# Mutations in a minibinder against bacterial acyl carrier protein

The target was bacterial acyl carrier protein, a small acidic protein that holds growing acyl chains during fatty acid synthesis. The binding site lay along a helix bearing both acidic and aliphatic side chains, and extended into the neighboring loops and helices.

Target sequence: MSDQIETMINEVFIESFEIEENELVPEANIFEDLGLDSLDVVDLVVALQKKFKVEIRTDERIKEIRTLKDLSHFIKELQSDGVGGKASESISESAG

Starting binder sequence: PNYEELTDEEAEELAQFLYDLLKEMREKIKKSKDEKIKRKFEHYFKKFRLIMEGEIGEEEKKQYLRYFKLFAGAIIEELKEIVKEELLQ

A model of the two together, with the target as the first chain:
């Protein structure tokens, strides 16, 4: 039932920011509800890149993310651009 | 100033300068009567310490600095609020 991406995002928040799992609901605002500040966002982006092994672009939608749902959607798009479901073979020469 | 235009070296110098400032202020902030300011300061101090002196690799540090440029203006404003409490004491 749980979205695997959401689960992995939650793990980053728990491991890197010591936020309790029961606070990690999709509508939670990263700043207002979870208490992250501007430097925390920098830390968050770095941690997410490590967790998902993706490159996050710095000058696009990252500044517009507000909620965990926004973040989940963002990560899903980054991973979808890679490989369409058969990542276990020879890796991602995905057609884009 | 536009912090996003800093080179990586300039961004590291800025981050180090802010961290050095936090280190100098730490003893004064511990004496503050405002528990909210003390908590906010320690939160920032721990993060800067992790980035600048932590056991993260050089590649990870470079990534922190890359994104730090994006939020440096906001970070500096938040730090100024902490320093303002000091000046009022």
């Amino acid at each position: 039932m749980s979205d695997q991406i959401e689960t992995m995002i939650n793990e980053v928040f728990i491991e890197s920011f010591e936020i309790e799992e029961n606070e990690l609901v999709p509508e939670a605002n990263i700043f207002e509800d979870l208490g992250l500040d501007s430097l925390d966002v920098v830390d968050l982006v770095v941690a997410l890149q490590k967790k998902f092994k993706v490159e996050i672009r710095t000058d696009e939608r990252i500044k517009e993310i507000r909620t965990l749902k926004d973040l989940s959607h963002f990560i899903k798009e980054l991973q979808s651009d890679g490989v369409g479901g058969k990542a276990s073979e020879s890796i991602s020469e995905s057609a884009g | 100033p536009n912090y996003e235009e800093l080179t990586d070296e300039e961004a590291e110098e800025l981050a180090q300068f802010l961290y050095d400032l936090l280190k100098e202020m730490r003893e004064k902030i511990k004496k503050s009567k405002d528990e909210k300011i003390k908590r906010k300061f320690e939160h920032y101090f721990k993060k800067f310490r992790l980035i600048m002196e932590g056991e993260i690799g050089e590649e990870e540090k470079k990534q922190y600095l890359r994104y730090f440029k994006l939020f440096a203006g906001a970070i500096i404003e938040e730090l100024k609020e902490i320093v303002k409490e000091e000046l009022l004491q």

The 89-residue binder faced the target mainly through its second and third helices, which covered much of the stretch from target Asp37 to Lys63. All structures and outcomes described here were computed by a model, and none was verified by experiment. At each step, mutations were made in the parent sequence, meaning the best design up to that point, and the variant was compared with that parent.

## Step 1: K47Y

K47Y, in helix 2, made the design far less likely to bind, by the model. Binder Lys47 had rested against target Leu39 and formed a salt bridge with Asp40. The variant could not be placed reliably on the target, so its contacts were unknown, but losing a positive charge beside an aspartate was a plausible cause.

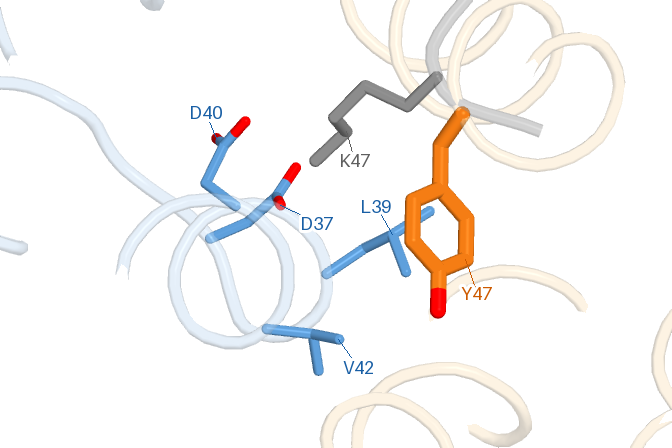
K47Y laid onto the parent's pose, with the old side chain in gray, the new one in orange, and target Asp37, Leu39, Asp40 and Val42 in blue. Only one of the repeated predictions is pictured each time, with dashes for its possible hydrogen bonds; only those that persist from model to model count as bonds in the text.

## Step 2: Y44Q

With Y44Q, also in helix 2, the model rated binding far less likely. Binder Tyr44 had lain against target Asp37 and Leu39, whereas the variant had no dependable binding geometry. Glutamine may have given up the ring's packing surface without offering a charge in return.

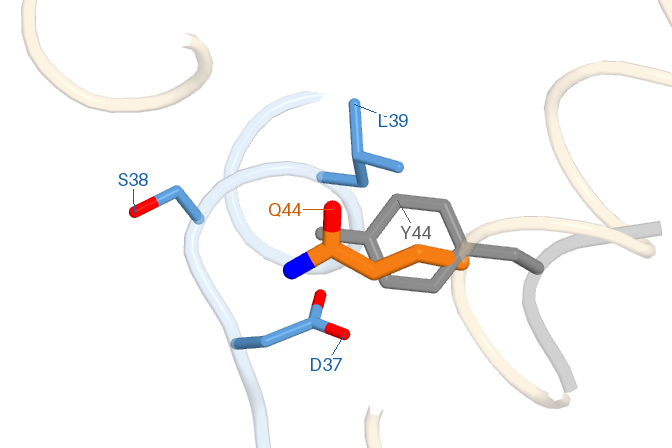
Y44Q beside target Asp37, Ser38 and Leu39.

## Step 3: Y67G

Y67G, in helix 3, left the predicted likelihood of binding about the same, and the parent sequence was kept. Binder Tyr67 had contacted target Val42, Val45, Val46 and Thr58, with hydrogen bonds to Gln49 and the Ile56 backbone. Glycine only grazed Val42. That so much contact was dispensable suggested that the bulky tyrosine cost about as much as it contributed.

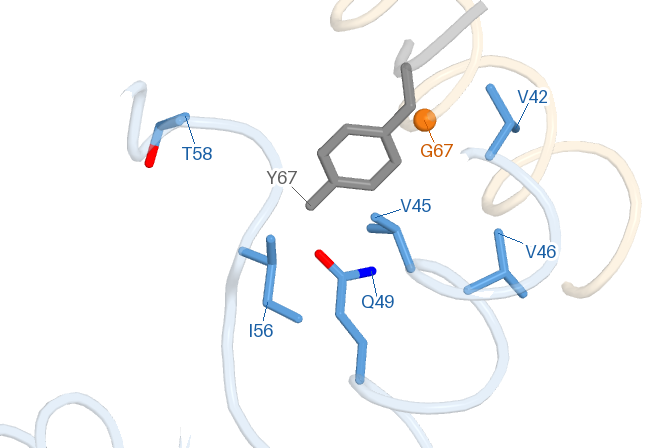
Y67G among target Val42, Val45, Val46, Gln49, Ile56 and Thr58.

## Step 4: K40R and Y44F

Together, K40R and Y44F made binding less likely in the model. Binder Lys40, in helix 2, had made no consistent contact, while Tyr44 had met target Asp37 and Leu39. The variant's placement was too uncertain for contacts to explain the decline, and neither mutation could be singled out.

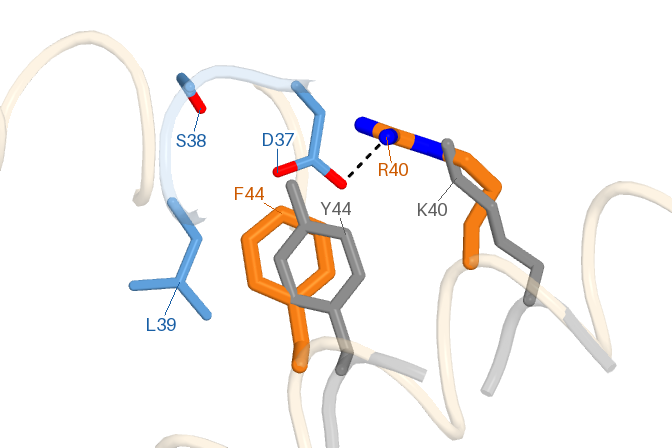
Y44F and K40R with target Asp37, Ser38 and Leu39.

## Step 5: Y67V

The Y67V variant was far more likely to bind, by the model, and became the parent sequence. Binder Val67 lacked the tyrosine's hydrogen bonds but stayed against target Val42, Val45 and Val46 and also met Arg57. Nearby, binder Arg66 and Leu70 gained contact with target Arg57, and binder Phe71 with target Val45. Polar links were lost from binder Lys47, Gln63 and Arg66 to target Asp40, Gln49 and Glu55, respectively.

Taken with the glycine result, this suggested that a compact hydrophobic side chain suited the valine patch, which glycine left uncovered and tyrosine may have crowded.

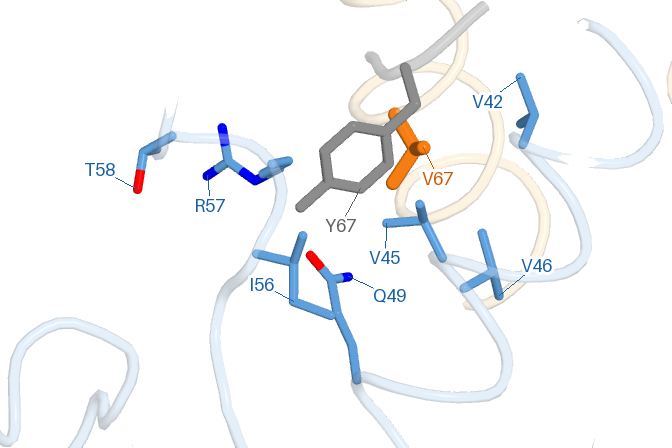
Y67V among target Val42, Val45, Val46, Gln49 and Arg57.

## Step 6: E4N and F71I

Combining E4N with F71I lowered the modelled likelihood of binding. In the binder's N-terminal loop, Asn4 touched target Thr58 in place of the salt bridge that Glu4 had made with target Lys63. In helix 3, Ile71 kept target Val41 and Val42 and added Ser38, but no longer reached Val45 or Ile62. Either the lost charge pair or the smaller hydrophobic side chain could have been responsible.

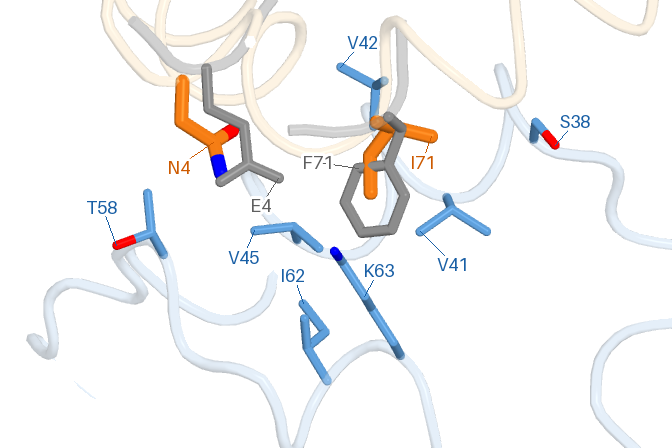
F71I and E4N with target Ser38, Val41, Val42, Val45, Thr58, Ile62 and Lys63.

## Step 7: E78R

E78R gave a design that the model judged less likely to bind. Binder Glu78, in helix 3, had sat near the like charge of target Asp37, but had also hydrogen bonded to the side chain and backbone of Ser38. Arginine lost these bonds and only brushed Asp37. The hold on Ser38 apparently mattered more than relief of the repulsion.

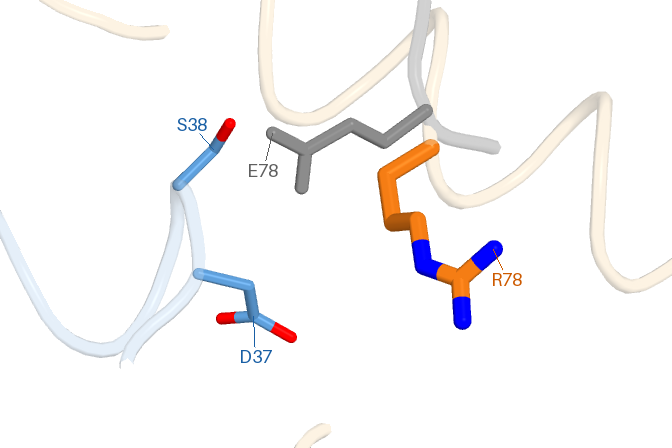
E78R beside target Asp37 and Ser38.

## Step 8: I75L

After I75L, in helix 3, binding was predicted to be less likely. Both side chains lay against target Ser38 and Leu39, so the direct contacts did not explain the difference. Binder Leu70 and Phe71 lost touch with target Lys63 and Ile62, respectively, hinting that the altered branching shifted how the helix sat.

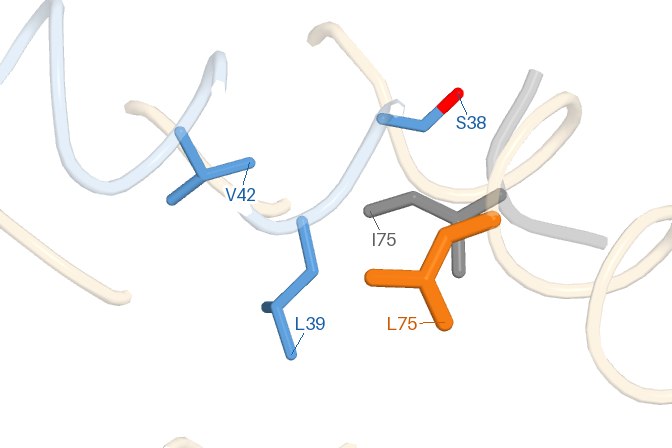
I75L with target Ser38, Leu39 and Val42.

## Step 9: K47Y

Made in the parent sequence carrying Val67, K47Y left the design far less likely to bind, according to the model. Here binder Lys47 had formed its salt bridge with target Asp43. Tyrosine settled against target Leu39, Val42 and Asp43 but could not pair charges, which suggested that extra packing was a poor substitute for a cation at this position.

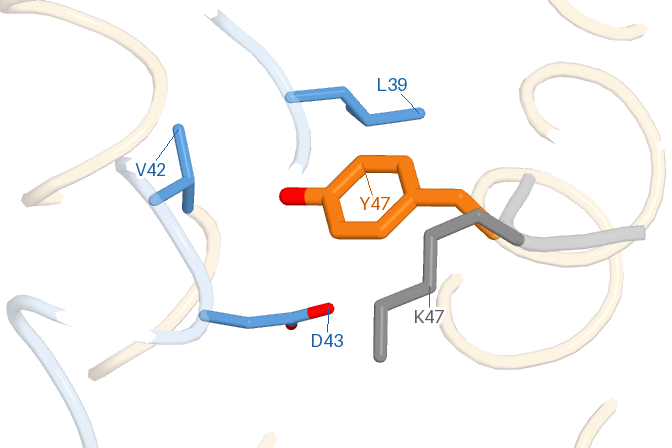
K47Y with target Leu39, Val42 and Asp43.

## Step 10: Q63E and Y64K

Together, Q63E and Y64K made binding more likely in the model, and both helix 3 mutations were carried forward. Binder Gln63 had only skimmed target Val46 and Gln49, whereas Glu63 rested on Val46, hydrogen bonded to Gln49 and formed a salt bridge with Arg57. Binder Lys64 replaced the tyrosine's hydrogen bond to target Asp43 with a salt bridge, keeping contact with Val46 but not Val42. Binder Lys47 also regained its salt bridge to target Asp40. Better charge complementarity was the likely reason, although the share of each mutation was not isolated.

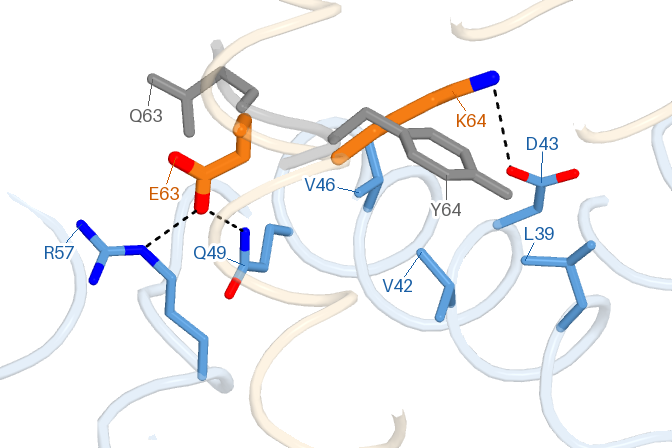
Y64K and Q63E with target Val42, Asp43, Val46, Gln49 and Arg57.

## Step 11: F48D

The model found the F48D variant less likely to bind. Binder Phe48, in helix 2, had covered target Leu39, which aspartate scarcely reached, and binder His43 and Lys47 lost their packing against target Asp40. A short carboxylate was probably ill suited both to the leucine and to its acidic surroundings.

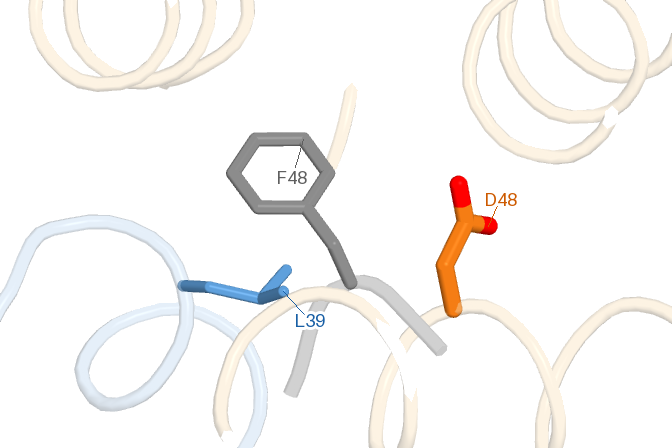
F48D beside target Leu39.

## Step 12: Y44F and E63L

With Y44F and E63L, predicted binding became far less likely. Binder Phe44 kept the tyrosine's contacts with target Asp37 and Leu39. Binder Leu63 stayed on target Val46 but lost the hydrogen bond to Gln49 and the salt bridge to Arg57, and binder Val67 also parted from Arg57. The contacts pointed to position 63, but a cost from removing the tyrosine hydroxyl could not be excluded, since Y44F was never made alone.

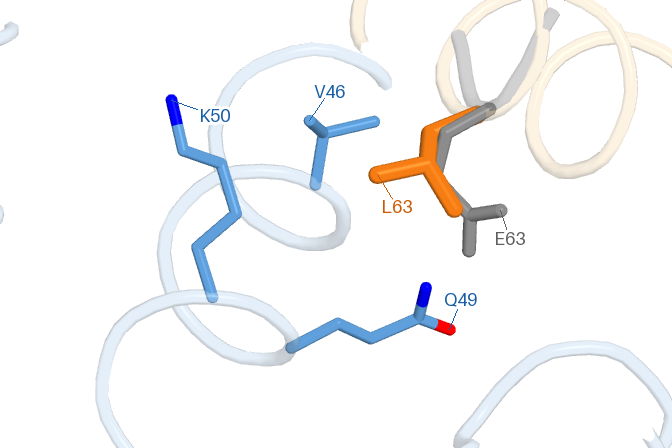
E63L with target Val46, Gln49 and Lys50, the parent binder laid onto the variant's pose.

## Step 13: K47H

K47H reduced the likelihood of binding, by the model. Binder Lys47 had formed salt bridges with both target Asp40 and Asp43. Histidine remained against Leu39 and hydrogen bonded to Asp43, but formed neither bridge. Being shorter and mostly uncharged at neutral pH, it presumably could not serve the aspartates as lysine had.

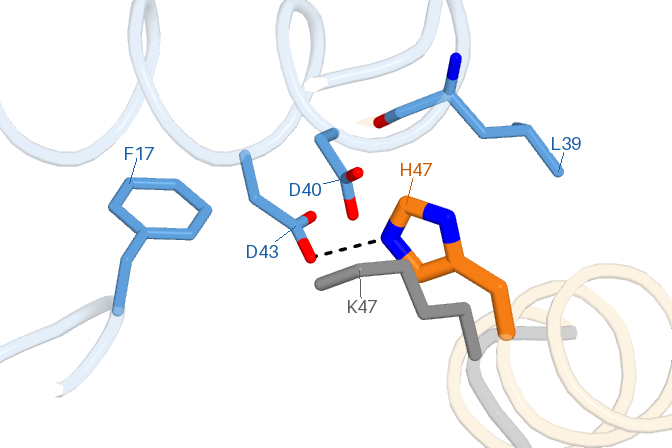
K47H with target Phe17, Leu39, Asp40 and Asp43.

## Step 14: Y44R

Y44R gave a design that the model judged more likely to bind, and it became the parent sequence. Binder Arg44 gave up the tyrosine's contact with target Leu39, but lay along Asp37 and formed a salt bridge with it. Given the result with neutral glutamine in an earlier parent, the gain seemed to come from positive charge rather than from polarity or removal of the ring.

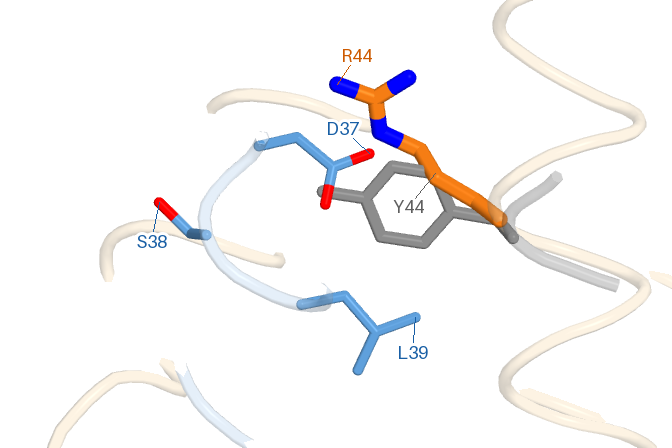
Y44R beside target Asp37, Ser38 and Leu39.

## Step 15: R66H

Binding was computed to be less likely with R66H. Binder Arg66, in helix 3, had lain against target Arg57 despite their like charges, and histidine kept that contact without the repulsion. The contacts therefore did not account for the decline.

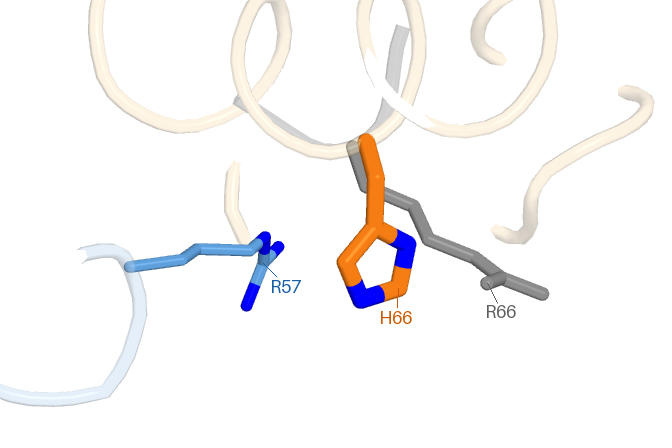
R66H beside target Arg57.

## Step 16: K47A and K64R

The variant with K47A and K64R was far less likely to bind, by the model. Binder Ala47 still touched target Leu39 but lost the salt bridges to Asp40 and Asp43. Binder Arg64 preserved its own bridge to Asp43 and added contact with target Val42, while binder Glu63 and Val67 lost target Val46 and binder Phe71 lost Val42. Removal of the Lys47 charge fitted the earlier results at that position, although the bulkier Arg64 may also have disturbed helix 3 packing.

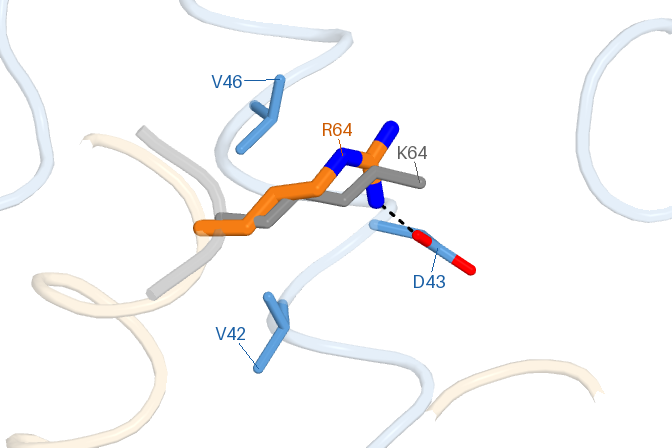
K64R with target Val42, Asp43 and Val46.

## Step 17: L70K

L70K, in helix 3, left the design about as likely to bind in the model and was not carried forward. Binder Leu70 had rested on target Arg57. Lysine added a hydrogen bond to that residue's backbone, a salt bridge with target Glu60, and contact with target Ile62 and Lys63. The like charge of Lys63, or the cost of drawing a lysine out of water, may have offset these gains.

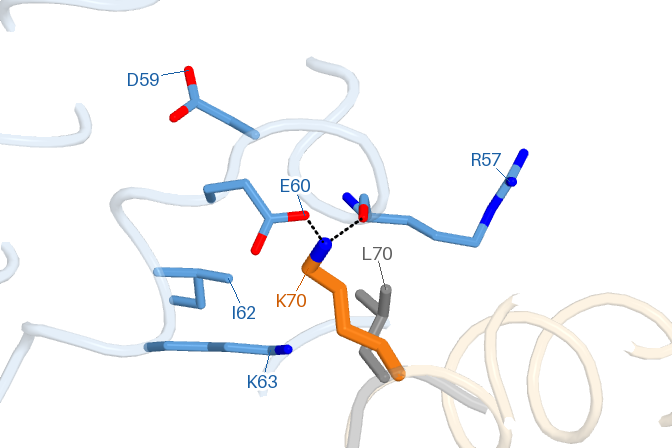
L70K with target Arg57, Asp59, Glu60, Ile62 and Lys63.

## Step 18: A74G and E78D

Pairing A74G with E78D made predicted binding less likely. Binder position 74 had only marginal contact with target Ser38, before and after. Binder Asp78 kept a hydrogen bond to the Ser38 side chain but lost the glutamate's backbone bond and packing. Its shorter reach, or glycine's tendency to destabilize a helix, could have explained the result.

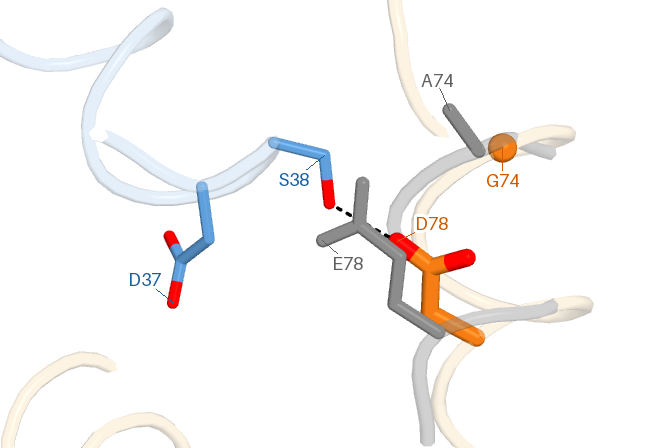
E78D and A74G beside target Asp37 and Ser38.

## The final design

The best design was the one from step 14, carrying Y44R, Q63E, Y64K and Y67V. By the model, it was far more likely to bind than the starting sequence, and its interface was predicted with confidence.

Final binder sequence: PNYEELTDEEAEELAQFLYDLLKEMREKIKKSKDEKIKRKFEHRFKKFRLIMEGEIGEEEKKEKLRVFKLFAGAIIEELKEIVKEELLQ

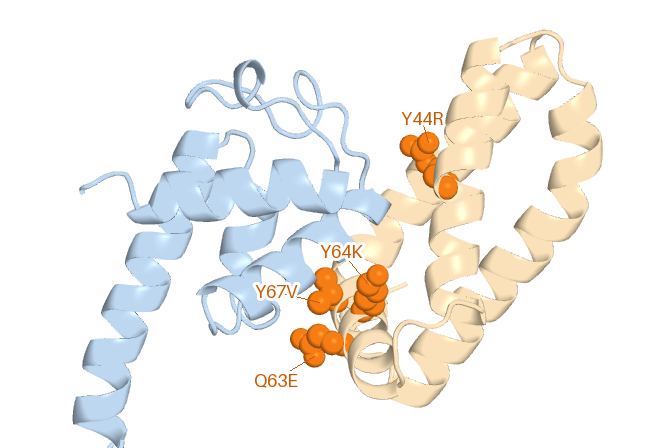
The whole final complex, with the target in pale blue, the binder in pale orange and the side chains that differ from the start as orange spheres.

## What the predictions favored against this target

The predictions favored positive charges facing the target's aspartates: binder Arg44 at Asp37, Lys47 between Asp40 and Asp43, and Lys64 at Asp43. Every variant that replaced Lys47 was less likely to bind in the model. Across the site the preferred charge appeared to reverse, with binder Glu63 meeting target Arg57 and Gln49, although positions 63 and 64 were only ever changed in double mutants.

Between these charges, the predictions favored closely fitted hydrophobic side chains. On the binder, these were a compact valine at 67 over target Val42, Val45 and Val46, phenylalanine at 48 and isoleucine at 75 against target Leu39, and probably phenylalanine at 71. At the edge, binder Glu78 had the reach to hydrogen bond to both the backbone and side chain of target Ser38.

The predictions argued against tyrosine or glycine at binder position 67, an uncharged residue at 47, aspartate at 48 and glutamine at 44. They also cautioned against judging by contacts alone: removing an apparent repulsion at binder position 66 or 78 made modelled binding less likely, and adding contacts at 70 left it about the same.